The target is a DNA-binding helix-turn-helix protein from unclassified Erysipelotrichaceae.

Target sequence, possibly a single domain: MRQRTKHPATELTGMKLRELREKAGMTLRELANRSMIDFTYIKKIELGVSDPSIITLDILLQAMDLNLQDFFDSEYEYNFLQIEGNSEKNDI

Starting nanobody, numbered sequentially along the chain: QVQLQESGGGLVQAGGSLRLSCAASGTTFTILLMGWYRQAPGKQREWVAGINILGNTKYADFVKGRFTISRDNAKNTVFLQMNSLKPEDTAVYYCNRHPSVEGVGSGPWGKGTQVTVSS

All structures and binding effects described here come from computation rather than measurement.

## Variant 1

His98→Asn + Val101→Glu alters the binder's CDR3, where His98 hydrogen-bonds to target Asp65 and Val101 grazes target Arg34. Computed binding is essentially unchanged, and the starting design stays. Asn98 preserves the bond to Asp65, while Glu101 hydrogen-bonds to target Asn33. That extra bond may do little more than replace bonds to water.

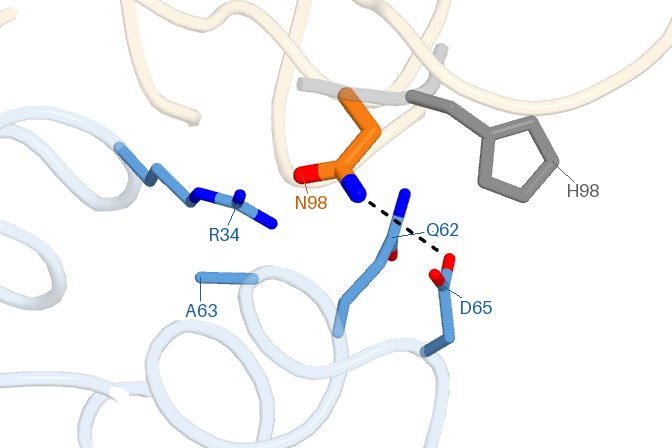
His98→Asn near target Arg34, Gln62, Ala63 and Asp65, with the old side chain gray, the new one orange and the target's residues blue. Dashes in these pictures mark polar contacts in a single prediction; the discussion ignores those that don't recur across predictions.

## Variant 2

Gly50→Met adds a long side chain in CDR2, where the glycine only brushes target Met36. Computed binding goes down sharply. The variant cannot be placed reliably on the target, which suggests that this position has little spare room.

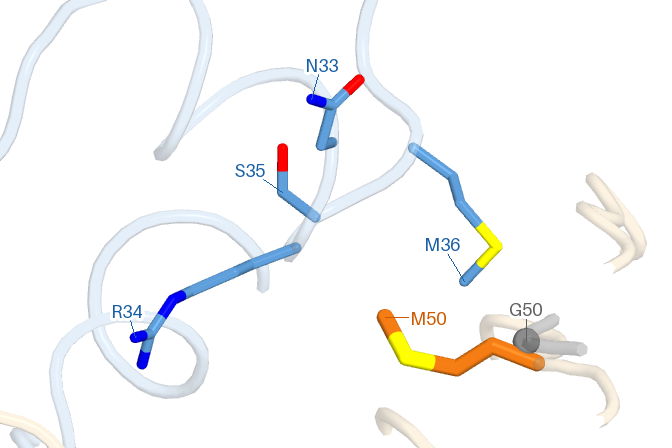
Gly50→Met beside target Asn33, Arg34, Ser35 and Met36.

## Variant 3

Leu32→Asn replaces a CDR1 leucine that rests against Asp58, Ile59 and Gln62 of a target helix. The variant ranks lower. Asn32 hydrogen-bonds to Asp58 and Gln62 and still touches Ile59, but these bonds probably fail to repay the loss of leucine's nonpolar surface.

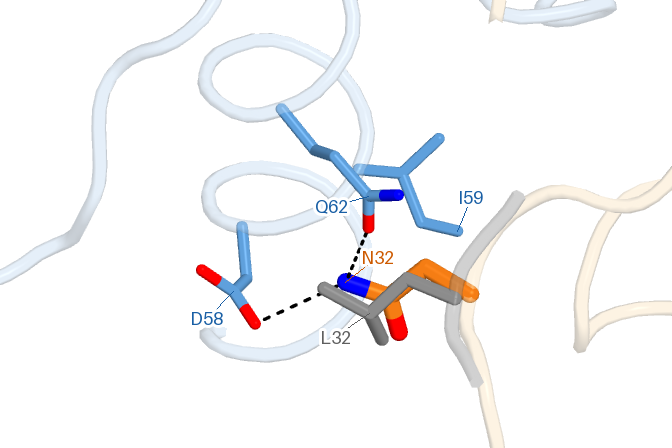
Leu32→Asn with target Asp58, Ile59 and Gln62.

## Variant 4

Val101→Leu enlarges the CDR3 residue that grazes target Arg34. The ranking hardly moves, so valine stays. Leu101 leans on target Asn33, but, as with glutamate, reaching that residue seems to add little.

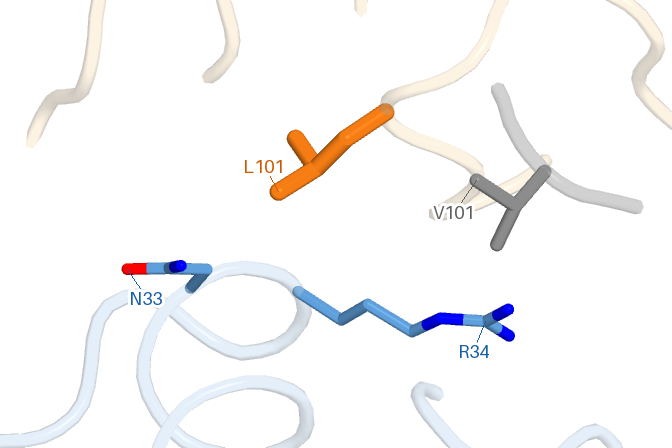
Val101→Leu near target Asn33 and Arg34, with the old binder laid onto the new pose.

## Variant 5

Gly50→Pro puts a rigid ring at the CDR2 position just touching target Met36. It is expected to hurt greatly, and no dependable binding geometry emerges. Like methionine, proline may crowd the site, and it could also distort the binder's backbone.

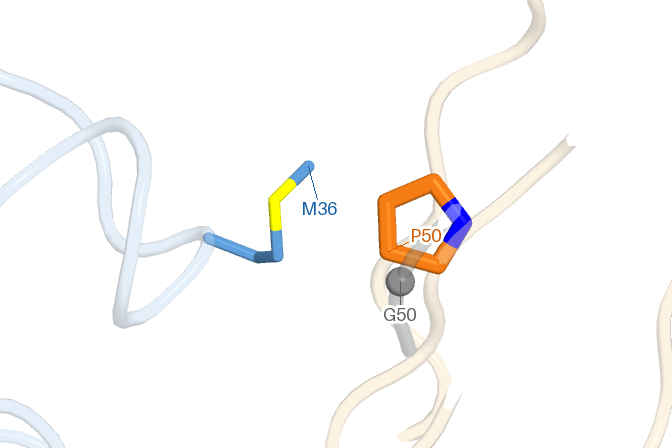
Gly50→Pro beside target Met36.

## Variant 6

Leu33→Glu + Gly50→Asp introduces two acids. The binder's Leu33 lies against target Ser35, Ile59, Gln62 and Ala63, and its Gly50 is near target Met36. This variant ranks far lower, with its placement uncertain. Burying charges against a largely nonpolar patch is probably costly, though losing Gly50 could suffice.

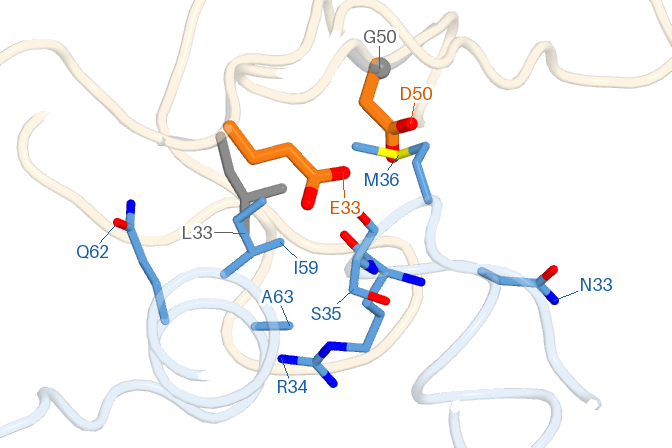
Leu33→Glu + Gly50→Asp laid onto the earlier pose, near target Ser35, Met36, Ile59 and Ala63.

## Variant 7

Leu32→Arg + Arg97→Gly changes the CDR1 leucine on target Asp58, Ile59 and Gln62, along with a CDR3 arginine that skims Gln62. Computed binding goes down steeply, leaving no trustworthy pose. Arginine might have paired with Asp58, but losing the leucine, loosening the base of CDR3, or both may matter more.

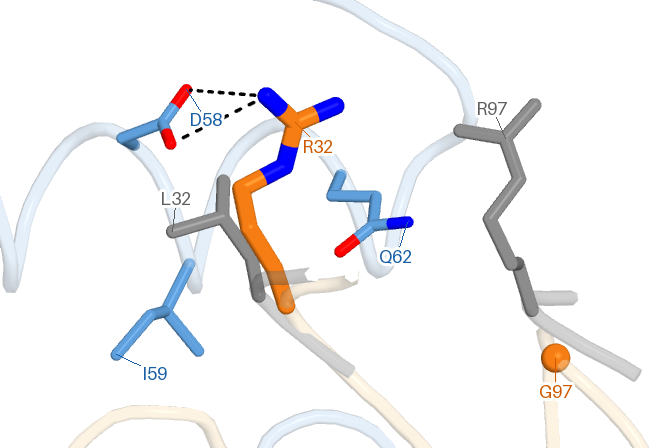
Leu32→Arg + Arg97→Gly with target Asp58, Ile59 and Gln62.

## Variant 8

In Ile51→Leu + Gly105→Arg, the CDR2 isoleucine has only marginal contact with target Met36, and the CDR3 glycine has no lasting target contact. The pair is expected to hurt. The pose becomes uncertain, and the old contacts do not explain why; altered loop shape is one possibility.

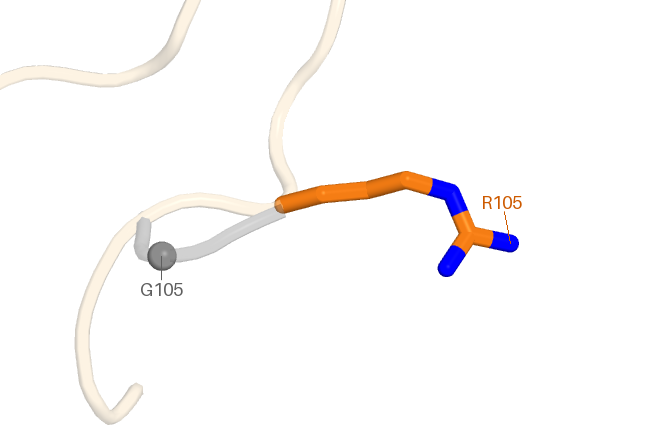
Gly105→Arg laid onto the earlier pose, with no target residue close enough to draw.

## Variant 9

Asn52→Lys + Pro99→Thr involves a well-connected CDR2 residue. Asn52 hydrogen-bonds to the backbone of target Ser35 and Met36 and nestles against Met36 and Ile59, whereas Pro99 in CDR3 just reaches target Arg34. The variant ranks much lower and finds no convincing position. Lysine probably cannot reproduce the short amide's bonds, although the proline's loss may contribute.

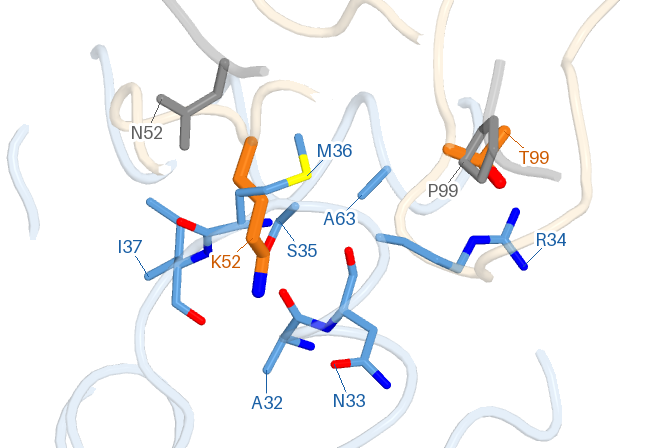
Asn52→Lys + Pro99→Thr laid onto the earlier pose, near target Arg34, Ser35, Met36 and Ala63.

## Variant 10

Leu32→Trp + Asn52→Tyr places aromatic rings at two binder positions that both touch target Ile59, the second also bonding to the backbone of Ser35 and Met36. A large drop in computed binding follows. With no reliable pose to inspect, crowding by either ring and loss of the asparagine's bonds are both plausible causes.

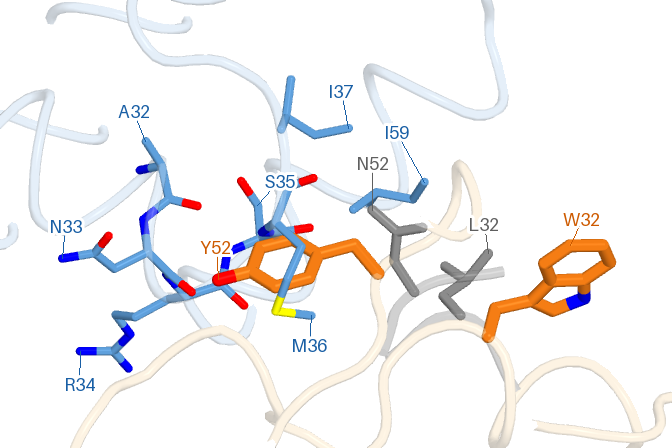
Leu32→Trp + Asn52→Tyr laid onto the earlier pose, near target Ser35, Met36, Ile37 and Ile59.

## Variant 11

Leu33→Ile reshapes the CDR1 side chain that meets target Ser35, Ile59, Gln62 and Ala63. Computed binding goes up, making this the best design so far. Ile33 concentrates its contacts on Ile59 and Ala63. Branching closer to the backbone may fit this nonpolar stretch of helix better, or may steady CDR1.

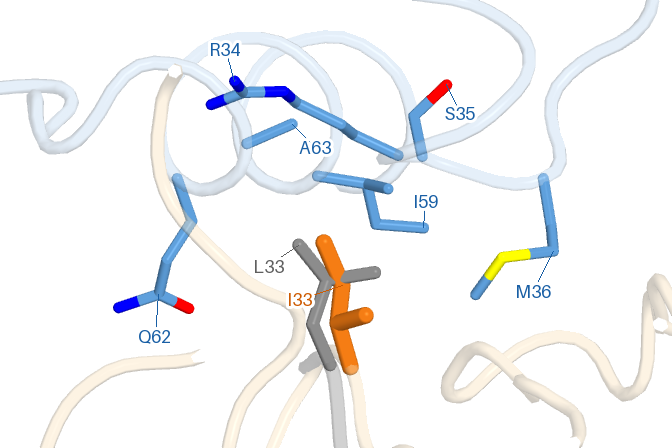
Leu33→Ile among target Ser35, Met36, Ile59, Gln62 and Ala63.

## Variant 12

Asn52→Met + Val101→Tyr is made on the Ile33 design, where Asn52 retains its bonds to the target backbone and Val101 rests on target Arg34. The result ranks far lower, without a settled pose. Position 101 has tolerated other residues, so suspicion falls on methionine, which lacks the amide's hydrogen-bonding groups. Tyrosine's bulk cannot be ruled out.

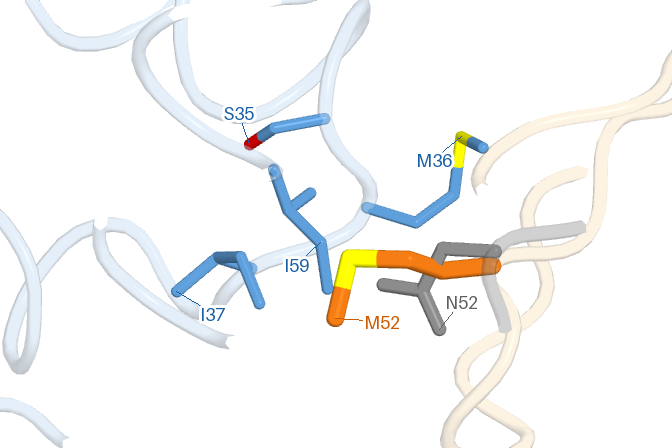
Asn52→Met laid onto the earlier pose, near target Ser35, Met36, Ile37 and Ile59.

## Variant 13

Lys58→Ser + His98→Gln + Ser100→Pro spans CDR2 and CDR3. The binder's Lys58 lies along target Asn33 and Met36, His98 now sits against Arg34 and Met36, and Ser100 lightly touches Arg34 and Asp65. Together the mutations are expected to help, and all three are carried forward.

Ser58 keeps the Met36 contact. Gln98 hydrogen-bonds to the backbone of target Arg34 and, through its own backbone, to Gln62. Pro100 makes no persistent contact, but the binder's Pro99 gains one with target Ala63, while its Leu54 loses one with target Ile55. A better-anchored, stiffer CDR3 could explain the gain, though no single mutation can be credited.

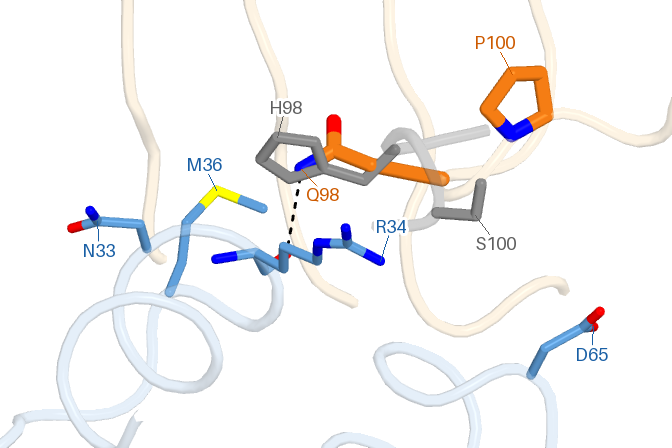
His98→Gln + Ser100→Pro near target Asn33, Arg34, Met36 and Asp65.

## Variant 14

Val101→Lys + Gly107→Asp charges two CDR3 positions, neither of which holds a steady target contact at this stage. The variant ranks higher and becomes the best design so far. Lys101 just reaches target Asp65, Asp107 stays clear of the target, and the binder's Arg97 now lies against target Gln62. Charge attraction or a shift in the loop may be responsible, but the two mutations are not separated.

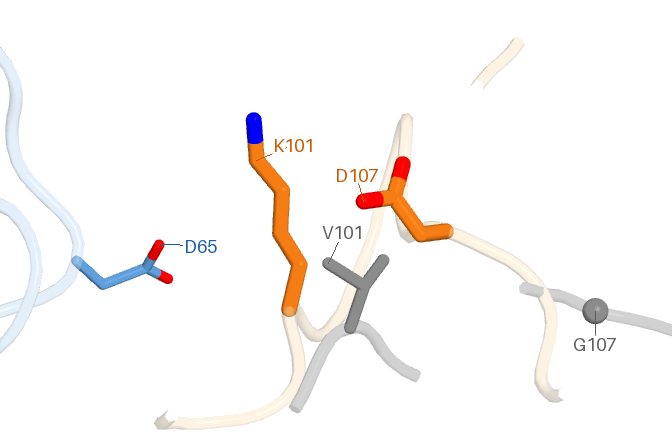
Val101→Lys + Gly107→Asp with target Asp65.

## Variant 15

Val104→Glu changes a CDR3 residue with no regular partner on the target. Computed binding holds level, and the mutation is not kept. Glu104 finds no partner either, consistent with a position facing solvent.

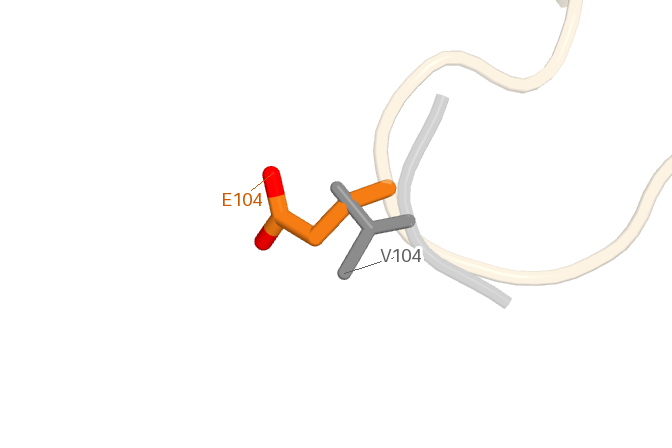
Val104→Glu, with no target residue close enough to draw.

## Variant 16

Ser106→Asn exchanges polar side chains at another CDR3 position without stable target contact. It ranks about the same, so serine remains. Asn106 also stays off the target, and a new contact between the binder's Pro99 and target Asp65 brings no evident benefit.

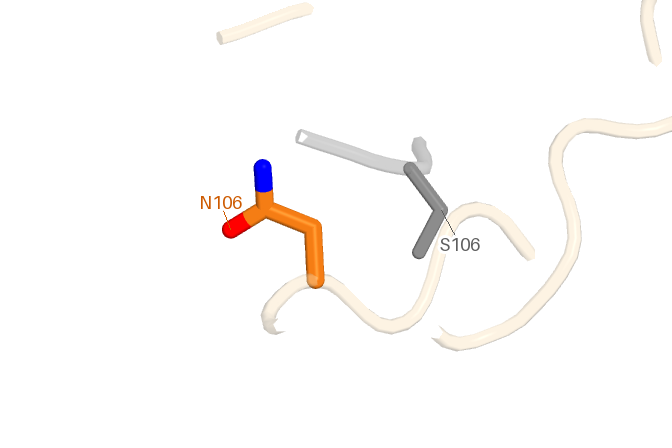
Ser106→Asn, with the old binder laid onto the new pose and no target residue within drawing range.

## Variant 17

Leu54→Gly + Pro99→Met replaces a CDR2 leucine on target Ile59 and a CDR3 proline on target Ala63. Computed binding goes down heavily. Gly54 loses hold of the target, and Met99 only skims Arg34. The binder's Leu32 and Arg97 each lose an interaction with target Gln62, and Gln98 loses its bond to the Arg34 backbone. Less nonpolar cover and a looser CDR3 may both contribute.

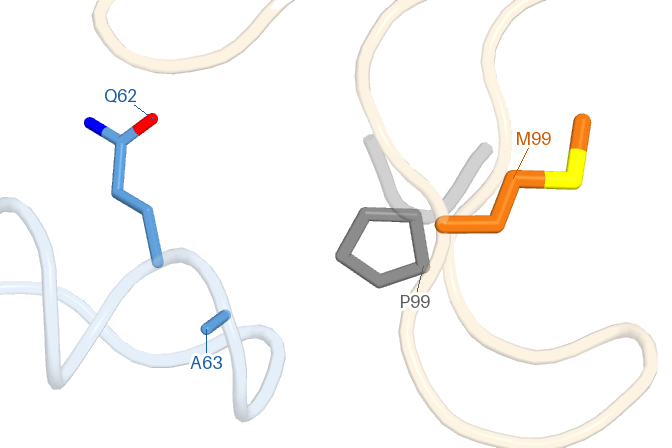
Pro99→Met near target Gln62 and Ala63.

## Variant 18

Ile33→Leu + Asn52→Ser restores the original CDR1 leucine and shortens the residue bonded to the backbone of target Ser35 and Met36. Ile33 at this point contacts target Ile59, Gln62 and Ala63, with a backbone hydrogen bond to Gln62. The pair is expected to hurt badly.

Leu33 keeps those contacts, but Ser52 makes only faint contact with Ser35 and Met36. The binder's Leu32 loses its hold on target Gln62, while Pro99 picks up Asp65. Serine is probably too short to maintain the asparagine's bonds, and undoing the earlier gain at position 33 likely adds to the loss.

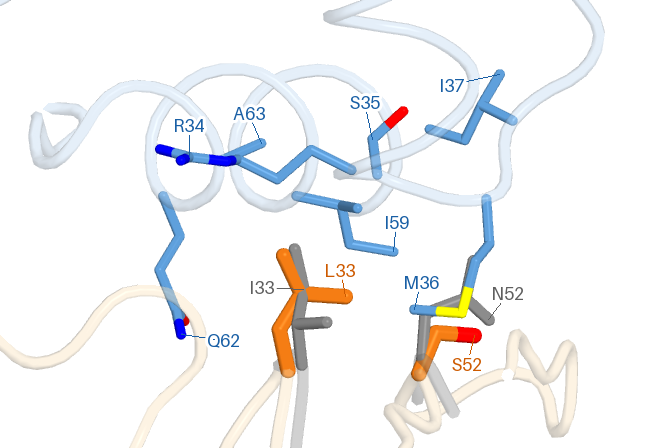
Ile33→Leu + Asn52→Ser near target Ser35, Met36, Ile59, Gln62 and Ala63.

## What the predictions favor

The best design overall is variant 14, carrying Leu33→Ile + Lys58→Ser + His98→Gln + Ser100→Pro + Val101→Lys + Gly107→Asp. It ranks far higher than the start, and its predicted interface is moderately confident.

Final sequence: QVQLQESGGGLVQAGGSLRLSCAASGTTFTILIMGWYRQAPGKQREWVAGINILGNTSYADFVKGRFTISRDNAKNTVFLQMNSLKPEDTAVYYCNRQPPKEGVGSDPWGKGTQVTVSS

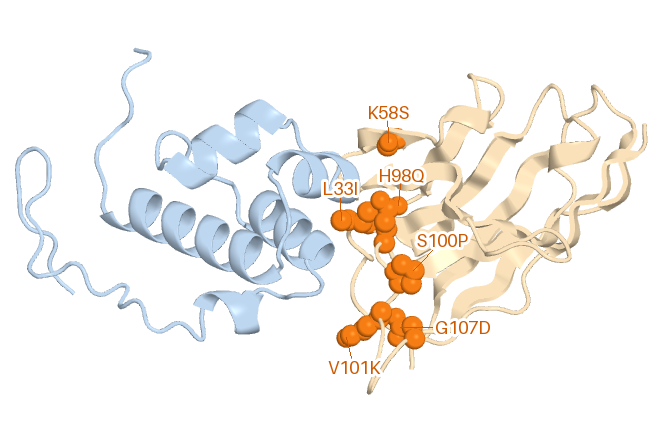
The final complex, with the target pale blue, the binder pale orange and the side chains that differ from the start as orange spheres.

The predictions favor medium-sized aliphatic side chains around target Ile59, supplied by the binder's Leu32, Ile33, Ile53 and Leu54, with isoleucine preferred to leucine at 33. Target Ser35 and Met36 offer backbone groups suited to short amides: binder Asn52 bonds to both, and Asn56 to Met36. In the binder's CDR3, Gln98 links target Arg34 and Gln62, Pro99 covers Ala63, and Arg97 forms a salt bridge with Asp65.

They disfavor replacing the binder's Gly50 or making its Leu32 polar. Every variant that replaces Asn52 also ranks far lower, although each carries a second mutation. The substitutions tried at binder positions 104 and 106 matter little, and extra hydrogen bonds do not by themselves raise computed binding.